# Reshaping a minibinder against a YgjP-like metallopeptidase

The target was a YgjP-like metallopeptidase domain-containing protein from Flavobacteriales.

Target sequence: MVIKWMEKRWGSCTCNGKITLNTELVKAPKACIEYVMVHELCHLVIRNHTKDFYDLQAKLLPDWQKWKEKLEKTLA

Starting binder: SHFAKRLLKAVFEFGDNPDFIKWLLDIIARIIRRFKKVLKEGGNSRAIKRVIRMLESTREELYSRLVELQSQ

Co-folded model of the target and the binder:
């Protein structure tokens, strides 16, 4: 789930107990992070990944698939 | 809200960095503008208004934190 990705990328804990945030998050294009947030916020409007969900997401972010694919490449 | 709590937790874990908060505020502002455009088109208006209110509240919380950090 995209929310789990955000939680994993915001912070980590080393064996020394030091909390280190993943700097790669700030290097990602803002549009990729915007996609993650828009996707999760759409679930507050339409619960399931129906046609209506994708129609809403496309209205909010017309290029959402480009940013989703770019984000998935970053996470691979 | 749950969304605001996650963002504030990330801010704390990122060392309460004002530049990180400014980065988040910019993204949230862009998202609010997108939801307001969709609201004008109709459909799901009650749910979309709730999302906008939540985002505006989240922005206020982050901005307040930013002001606190810059006034130290």
């Amino acid at each position: 789930m995209v929310i789990k990705w955000m939680e994993k990328r915001w912070g980590s804990c080393t064996c020394n107990g030091k909390i280190t945030l993943n700097t790669e998050l700030v290097k990602a294009p803002k549009a990729c992070i915007e996609y993650v947030m828009v996707h999760e916020l759409c679930h507050l409007v339409i619960r399931n990944h129906t046609k209506d969900f994708y129609d809403l997401q496309a209205k909010l972010l017309p290029d959402w698939q480009k940013w989703k694919e770019k984000l998935e490449k970053t996470l691979a | 809200s749950h969304f605001a709590k996650r963002l504030l937790k990330a801010v704390f874990e990122f060392g309460d960095n004002p530049d990180f908060i400014k980065w988040l505020l910019d993204i949230i502002a862009r998202i609010i503008r997108r939801f307001k455009k969709v609201l004008k088109e109709g459909g799901n208006s009650r749910a979309i208004k709730r999302v906008i209110r939540m985002l505006e509240s989240t922005r206020e919380e982050l901005y307040s934190r930013l002001v606190e950090l810059q006034s130290q």

All structures and binding effects here were computed, and only experiments could confirm them.

## The first and second helices

Our first trial put lysine in place of the binder's Ala10 and glutamine in place of Leu24. As a result, predicted affinity held, and the starting design remained the template, the best design so far. Lys10 only grazed target Leu21 and Asn22, while Gln24 gave up a faint contact with target Met37. The binder shifted, trading some hydrophobic contacts for others.

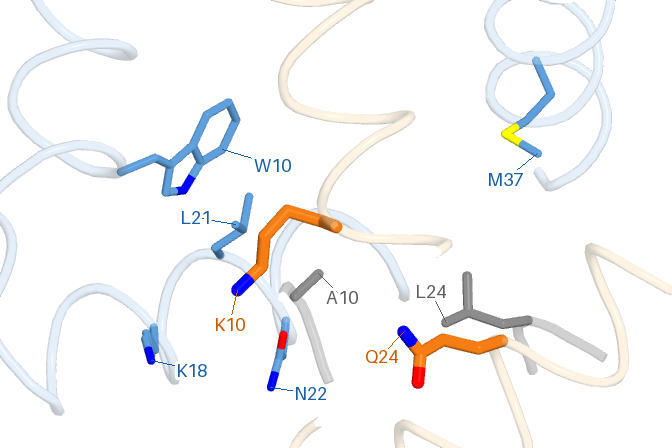
Lysine for Ala10 and glutamine for Leu24, with target Trp10, Lys18, Leu21, Asn22 and Met37; old side chains are gray, new ones orange and target residues blue. These views use one predicted model apiece and draw its polar contacts as dashes; a bond that most other predictions lack is treated as absent in the text.

Once glutamate stood in place of Arg6 and lysine in place of Arg30, binding was expected to increase, and this became the template. Arg6 had rested on target Ile3. In the shifted pose, Glu6 lay against target Thr20 and hydrogen-bonded to the backbone of target Leu21, where a strand may offer a free amide to a carboxylate. Lys30 preserved the salt bridge to target Glu34, and binder His2 reached the backbone of target Ile19.

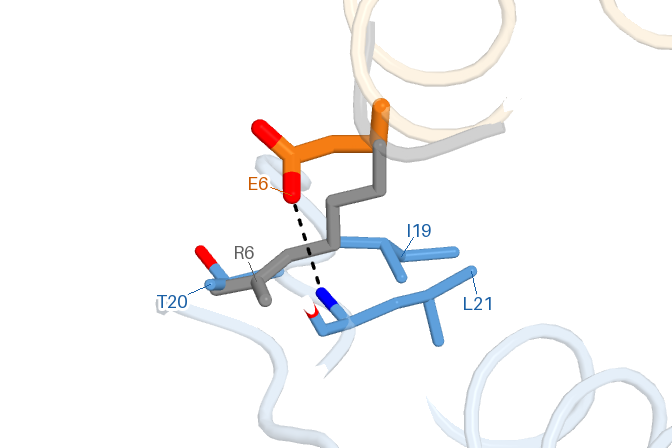
Glutamate for Arg6 with target Ile19, Thr20 and Leu21, the old binder laid onto the new pose.

For predicted binding, aspartate in place of Leu7, methionine in place of Trp23 and leucine in place of Ile48 were together neutral, so the template stayed. Asp7 lost marginal contacts, and Leu48 loosened against target Val45. Notice that Met23 still covered target Lys30 and Ile33, suggesting that the large indole ring was unnecessary.

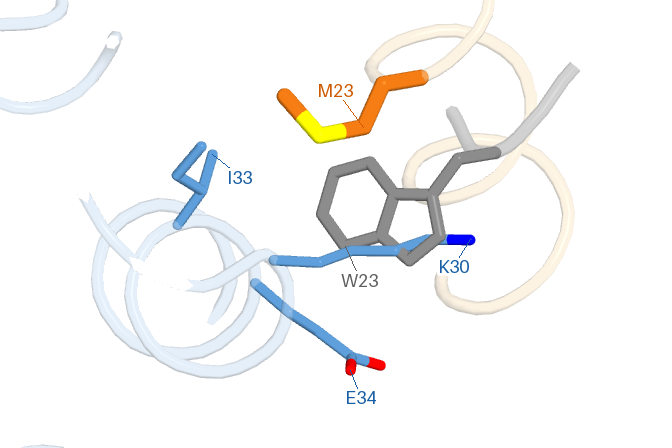
Methionine for Trp23 with target Lys30, Ile33 and Glu34.

Valine in place of Ile31, with aspartate in place of Glu41, left a weaker predicted binder and was dropped. Each replacement removed one carbon. Val31 touched target Glu34 and Met37 instead of Val38 and Leu41, and Asp41 lost the salt bridge to target Lys59. Either loss of reach could have mattered.

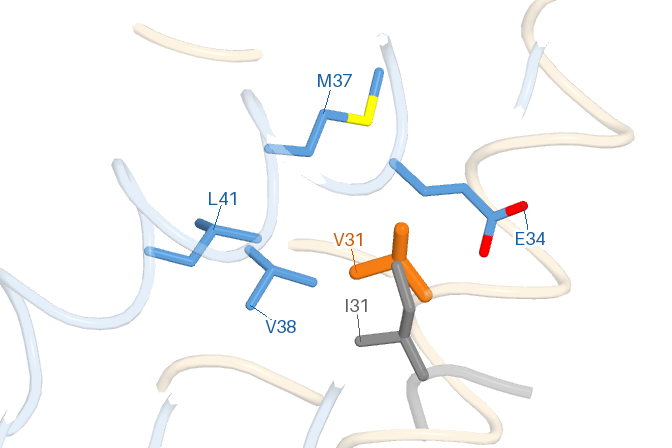
Valine for Ile31 with target Glu34, Met37, Val38 and Leu41.

Relative to the template, the variant with histidine in place of Phe3, tryptophan in place of Phe14 and tyrosine in place of Glu41 was predicted to bind worse. Phe3 had packed on target Ile19 and Leu41, and Phe14 on target Val26, but in the altered pose neither new ring found a steady partner. Tyr41 touched target Lys59 but could not pair with its charge.

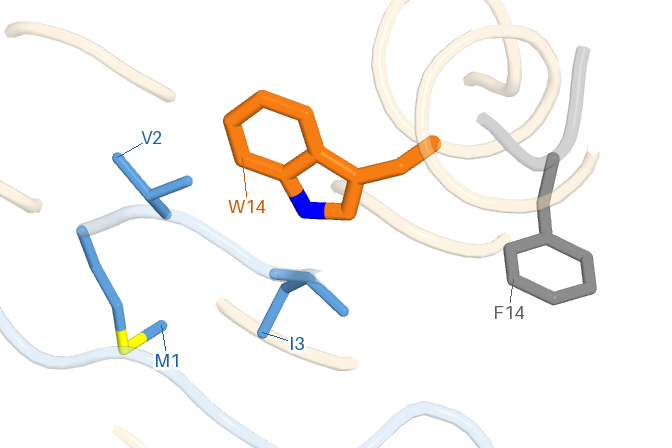
Tryptophan for Phe14 with target Met1, Val2 and Ile3, the old binder laid onto the new pose.

Modelled binding with phenylalanine in place of Glu6 and leucine in place of Phe20 worsened, and the template stood. Leu20 kept the contact with target Val26. Phe6, however, merely brushed target Ile19 and Leu21, and its ring could not supply the backbone hydrogen bond, making it the likelier cause.

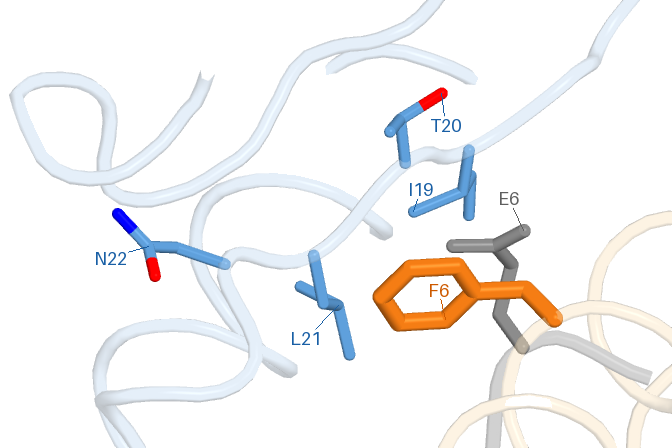
Phenylalanine for Glu6 with target Ile19, Thr20, Leu21 and Asn22.

Next came methionine in place of Phe3 and glutamine in place of Arg34. As a result, predicted affinity fell sharply, and neither was kept. Met3 held on to target Leu41 but lost Ile19. Gln34 still touched target Leu60, yet lacked both arginine's charge and its hydrogen bond to that residue's backbone. Two separate anchors had apparently loosened at once.

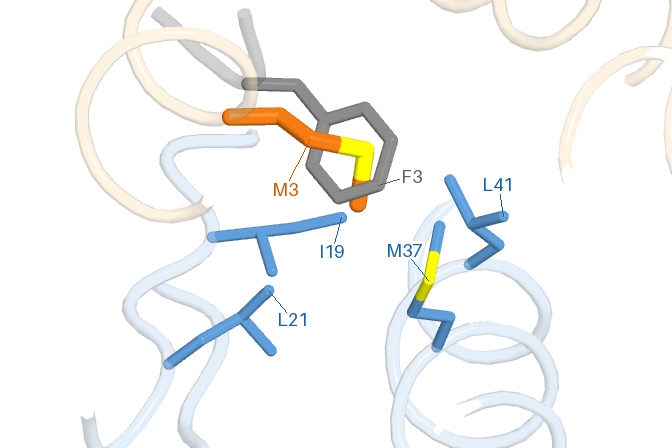
Methionine for Phe3 with target Ile19, Leu21, Met37 and Leu41.

## The surface around target Leu21 and Val26

Once isoleucine stood in place of Ala10 and glutamine in place of Trp23, binding was expected to rise, and both entered the template. Alanine had scarcely reached target Thr23 and Val26, whereas Ile10 packed against both, plus target Leu21 and Leu25. Gln23 retained only a light touch on target Lys30. Filling that largely hydrophobic patch plausibly drove the gain, though the replacements were not separated.

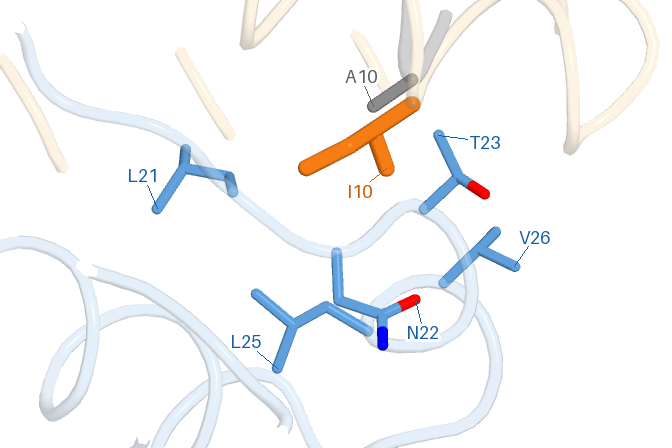
Isoleucine for Ala10 with target Leu21, Asn22, Thr23, Leu25 and Val26.

For predicted binding, asparagine in place of Ile10 with tyrosine in place of Ile27 was strongly detrimental and was discarded. Polar Asn10 only skimmed target Thr20, Leu21 and Asn22. Bulky Tyr27 kept target Lys30 and Met37 but exchanged Glu34 for Ile33. The binder moved, and Glu6 lost its hydrogen bond, so the damage seemed to spread beyond the replaced residues.

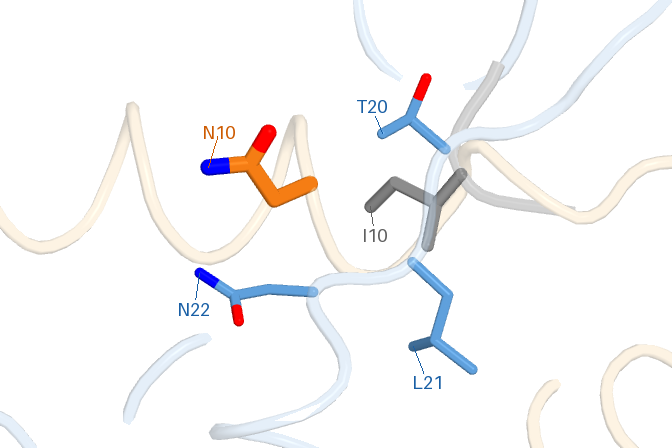
Asparagine for Ile10 with target Thr20, Leu21 and Asn22, the old binder laid onto the new pose.

Methionine in place of Ile10, with tyrosine in place of Phe20, left an equally good predicted binder, and the template was retained. Met10 covered the same target residues as isoleucine, while the ring at binder position 20 moved from target Ile33 to Val26. Position 10 seemed to value nonpolar bulk more than an exact shape.

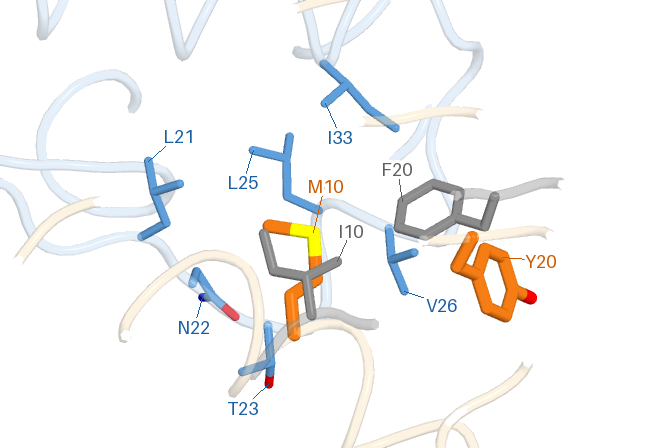
Methionine for Ile10 and tyrosine for Phe20 with target Leu21, Asn22, Thr23, Leu25, Val26 and Ile33.

## The target's strand and the helix ending at Leu60

Relative to the template, the variant with glycines in place of Glu6 and Glu13 and proline in place of Arg34 was expected to bind far worse. The glycines abandoned target Thr20, Leu21 and Thr23. Pro34 touched target Leu60 without the hydrogen bond. Remember that glycine and proline also tend to destabilize helices, so the fold may have suffered too.

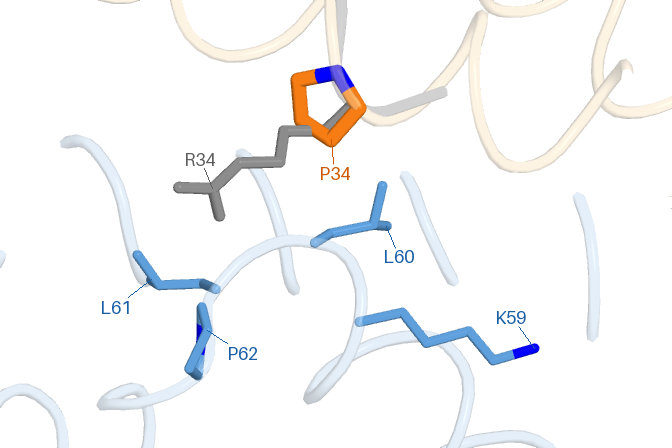
Proline for Arg34 with target Lys59, Leu60, Leu61 and Pro62.

Modelled binding with leucine in place of Glu6, methionine in place of Lys30 and alanine in place of Val38 worsened greatly, and these were set aside. Leu6 packed along target Ile19, Thr20 and Leu21 without hydrogen-bonding, and Met30 touched target Glu34 without a salt bridge. Ala38 largely lost valine's packing on target Leu56 and Lys59. Nonpolar contact apparently could not make up for these losses.

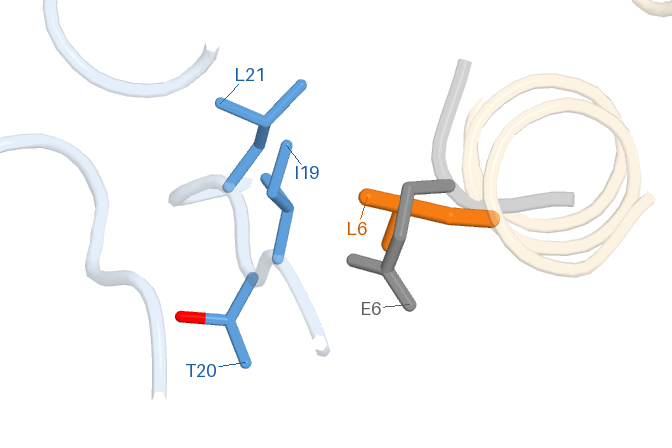
Leucine for Glu6 with target Ile19, Thr20 and Leu21.

Then came tryptophan in place of Glu6 and valine in place of Ile31. As a result, predicted affinity dropped steeply, leaving the template as it was. Trp6 left the strand and just grazed target Val36. Val31 kept target Val38 but lost Met37 and Leu41. Both replacements echoed earlier setbacks at these positions, although neither was tested alone.

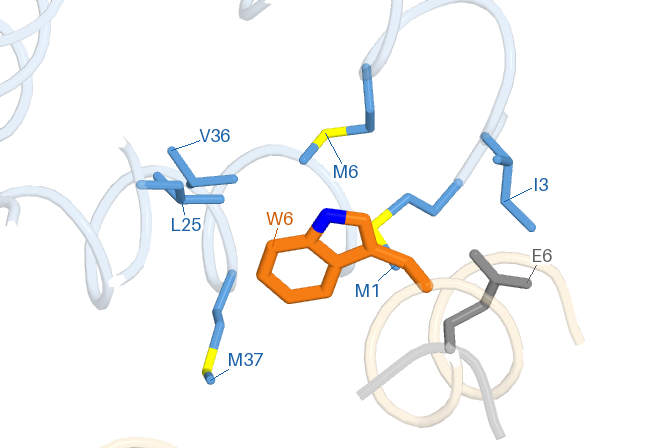
Tryptophan for Glu6 with target Met1, Ile3, Met6, Leu25, Val36 and Met37, the old binder laid onto the new pose.

Once isoleucine stood in place of Asp26, leucine in place of Ile28 and lysine in place of Arg34, binding was expected to stay level, and the template remained. Ile26 lost a faint contact with target Lys30, while Leu28 settled onto target Met37. Lys34 lost the backbone hydrogen bond but kept touching target Leu60 and formed a salt bridge with target Glu34. Compare that with glutamine and proline: positive charge here may have mattered more than one particular bond.

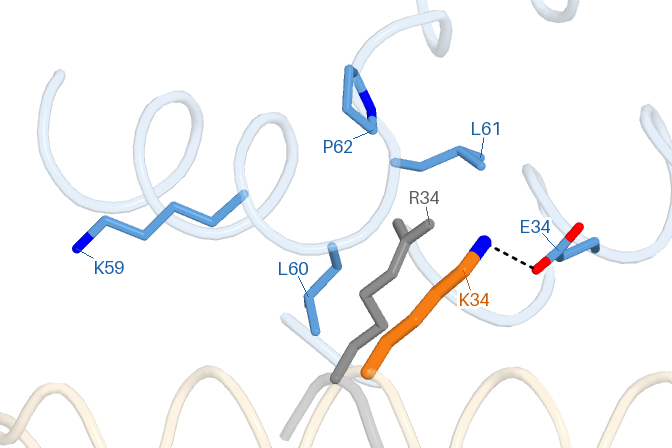
Lysine for Arg34 with target Glu34, Lys59, Leu60, Leu61 and Pro62.

## The binder's N terminus and the patch around target Leu41

For predicted binding, glutamine in place of His2 and serine in place of Ala47 were neutral and were not carried forward. Gln2 reproduced histidine's contact with target Lys18 and its hydrogen bond to the backbone of target Ile19. Ser47, still small, sat against target Val45 as alanine had.

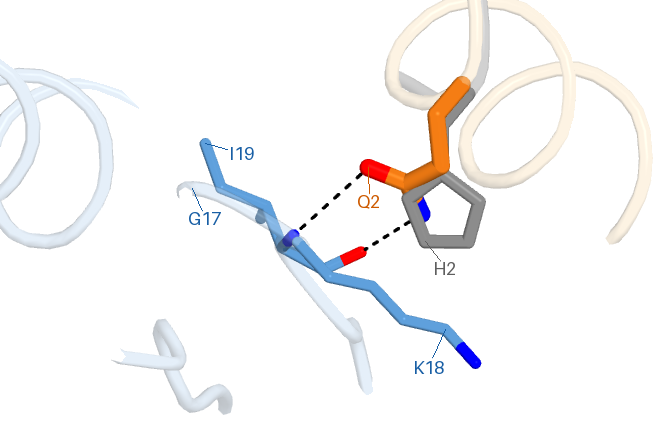
Glutamine for His2 with target Gly17, Lys18 and Ile19.

Glycine in place of Lys9, with alanine in place of Phe35, left a predicted binder about as good as the template, which stayed. Lys9 had hardly touched target Thr23. But Phe35 had packed on target Leu41 and Leu60, and alanine surrendered nearly all of that. The contacts did not clearly explain this tolerance.

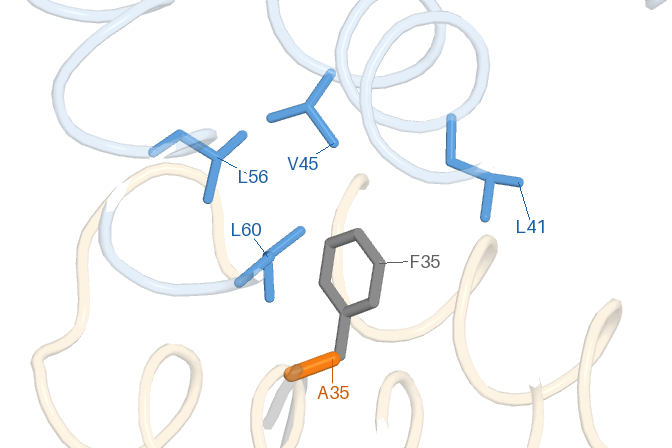
Alanine for Phe35 with target Leu41, Val45, Leu56 and Leu60.

Relative to the template, the variant with serine in place of His2, asparagine in place of Phe14 and isoleucine in place of Val51 was predicted to bind better, and all three replacements were adopted. Ser2 let go of target Lys18 and Ile19, so that hydrogen bond was evidently dispensable. Asn14 still touched target Val26, and Ile51 still touched target Leu44. The extra carbon may have improved packing, and binder Asp26 gained a salt bridge to target Lys30, but the contacts singled out no cause.

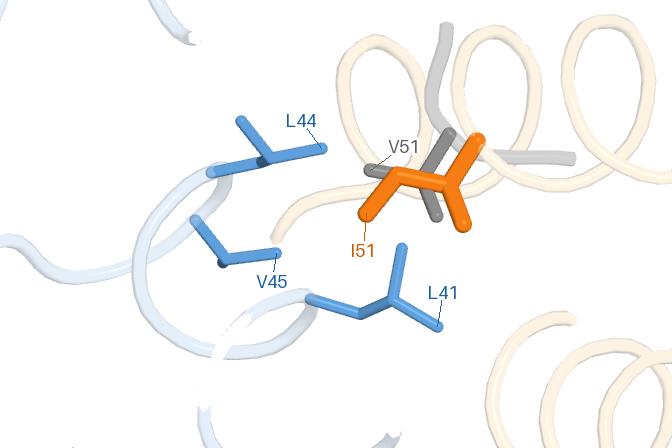
Isoleucine for Val51 with target Leu41, Leu44 and Val45.

## The whole interface

That last template was the best design overall, predicted to bind far better than the start, with a confidently modelled interface.

Final binder: SSFAKELLKIVFENGDNPDFIKQLLDIIAKIIRRFKKVLKEGGNSRAIKRIIRMLESTREELYSRLVELQSQ

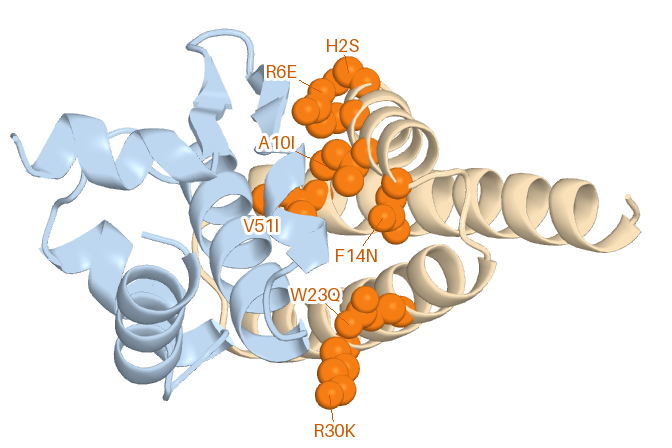
The final complex, with the target pale blue, the binder pale orange and side chains that differ from the start as orange spheres.

So what did this target want? Replacements always came in groups, so these lessons are inferences. On the first helix, the predictions favored glutamate at binder position 6, hydrogen-bonding to the backbone of target Leu21. They also favored phenylalanine at 3, against target Ile19 and Met37, and isoleucine or methionine at 10, over target Leu21 and Thr23.

On the second helix, they favored isoleucines at 27 and 31, along the target's stretch from Lys30 to Leu41, and arginine or lysine at 34, near target Glu34 and Leu60. Designs that kept Lys30, Val38 and Glu41 on the binder also fared better in the predictions, though its Lys30 ended up near the like charge of target Lys30. Binder Ile51 and Leu55 supplied hydrophobic cover for target Leu44 and Leu41, while positions 14, 23 and 35 did not need aromatic rings.

The predictions argued against glycine or hydrophobic residues at binder position 6, asparagine at 10, tyrosine at 27, a shorter side chain at 31 and an uncharged residue at 34.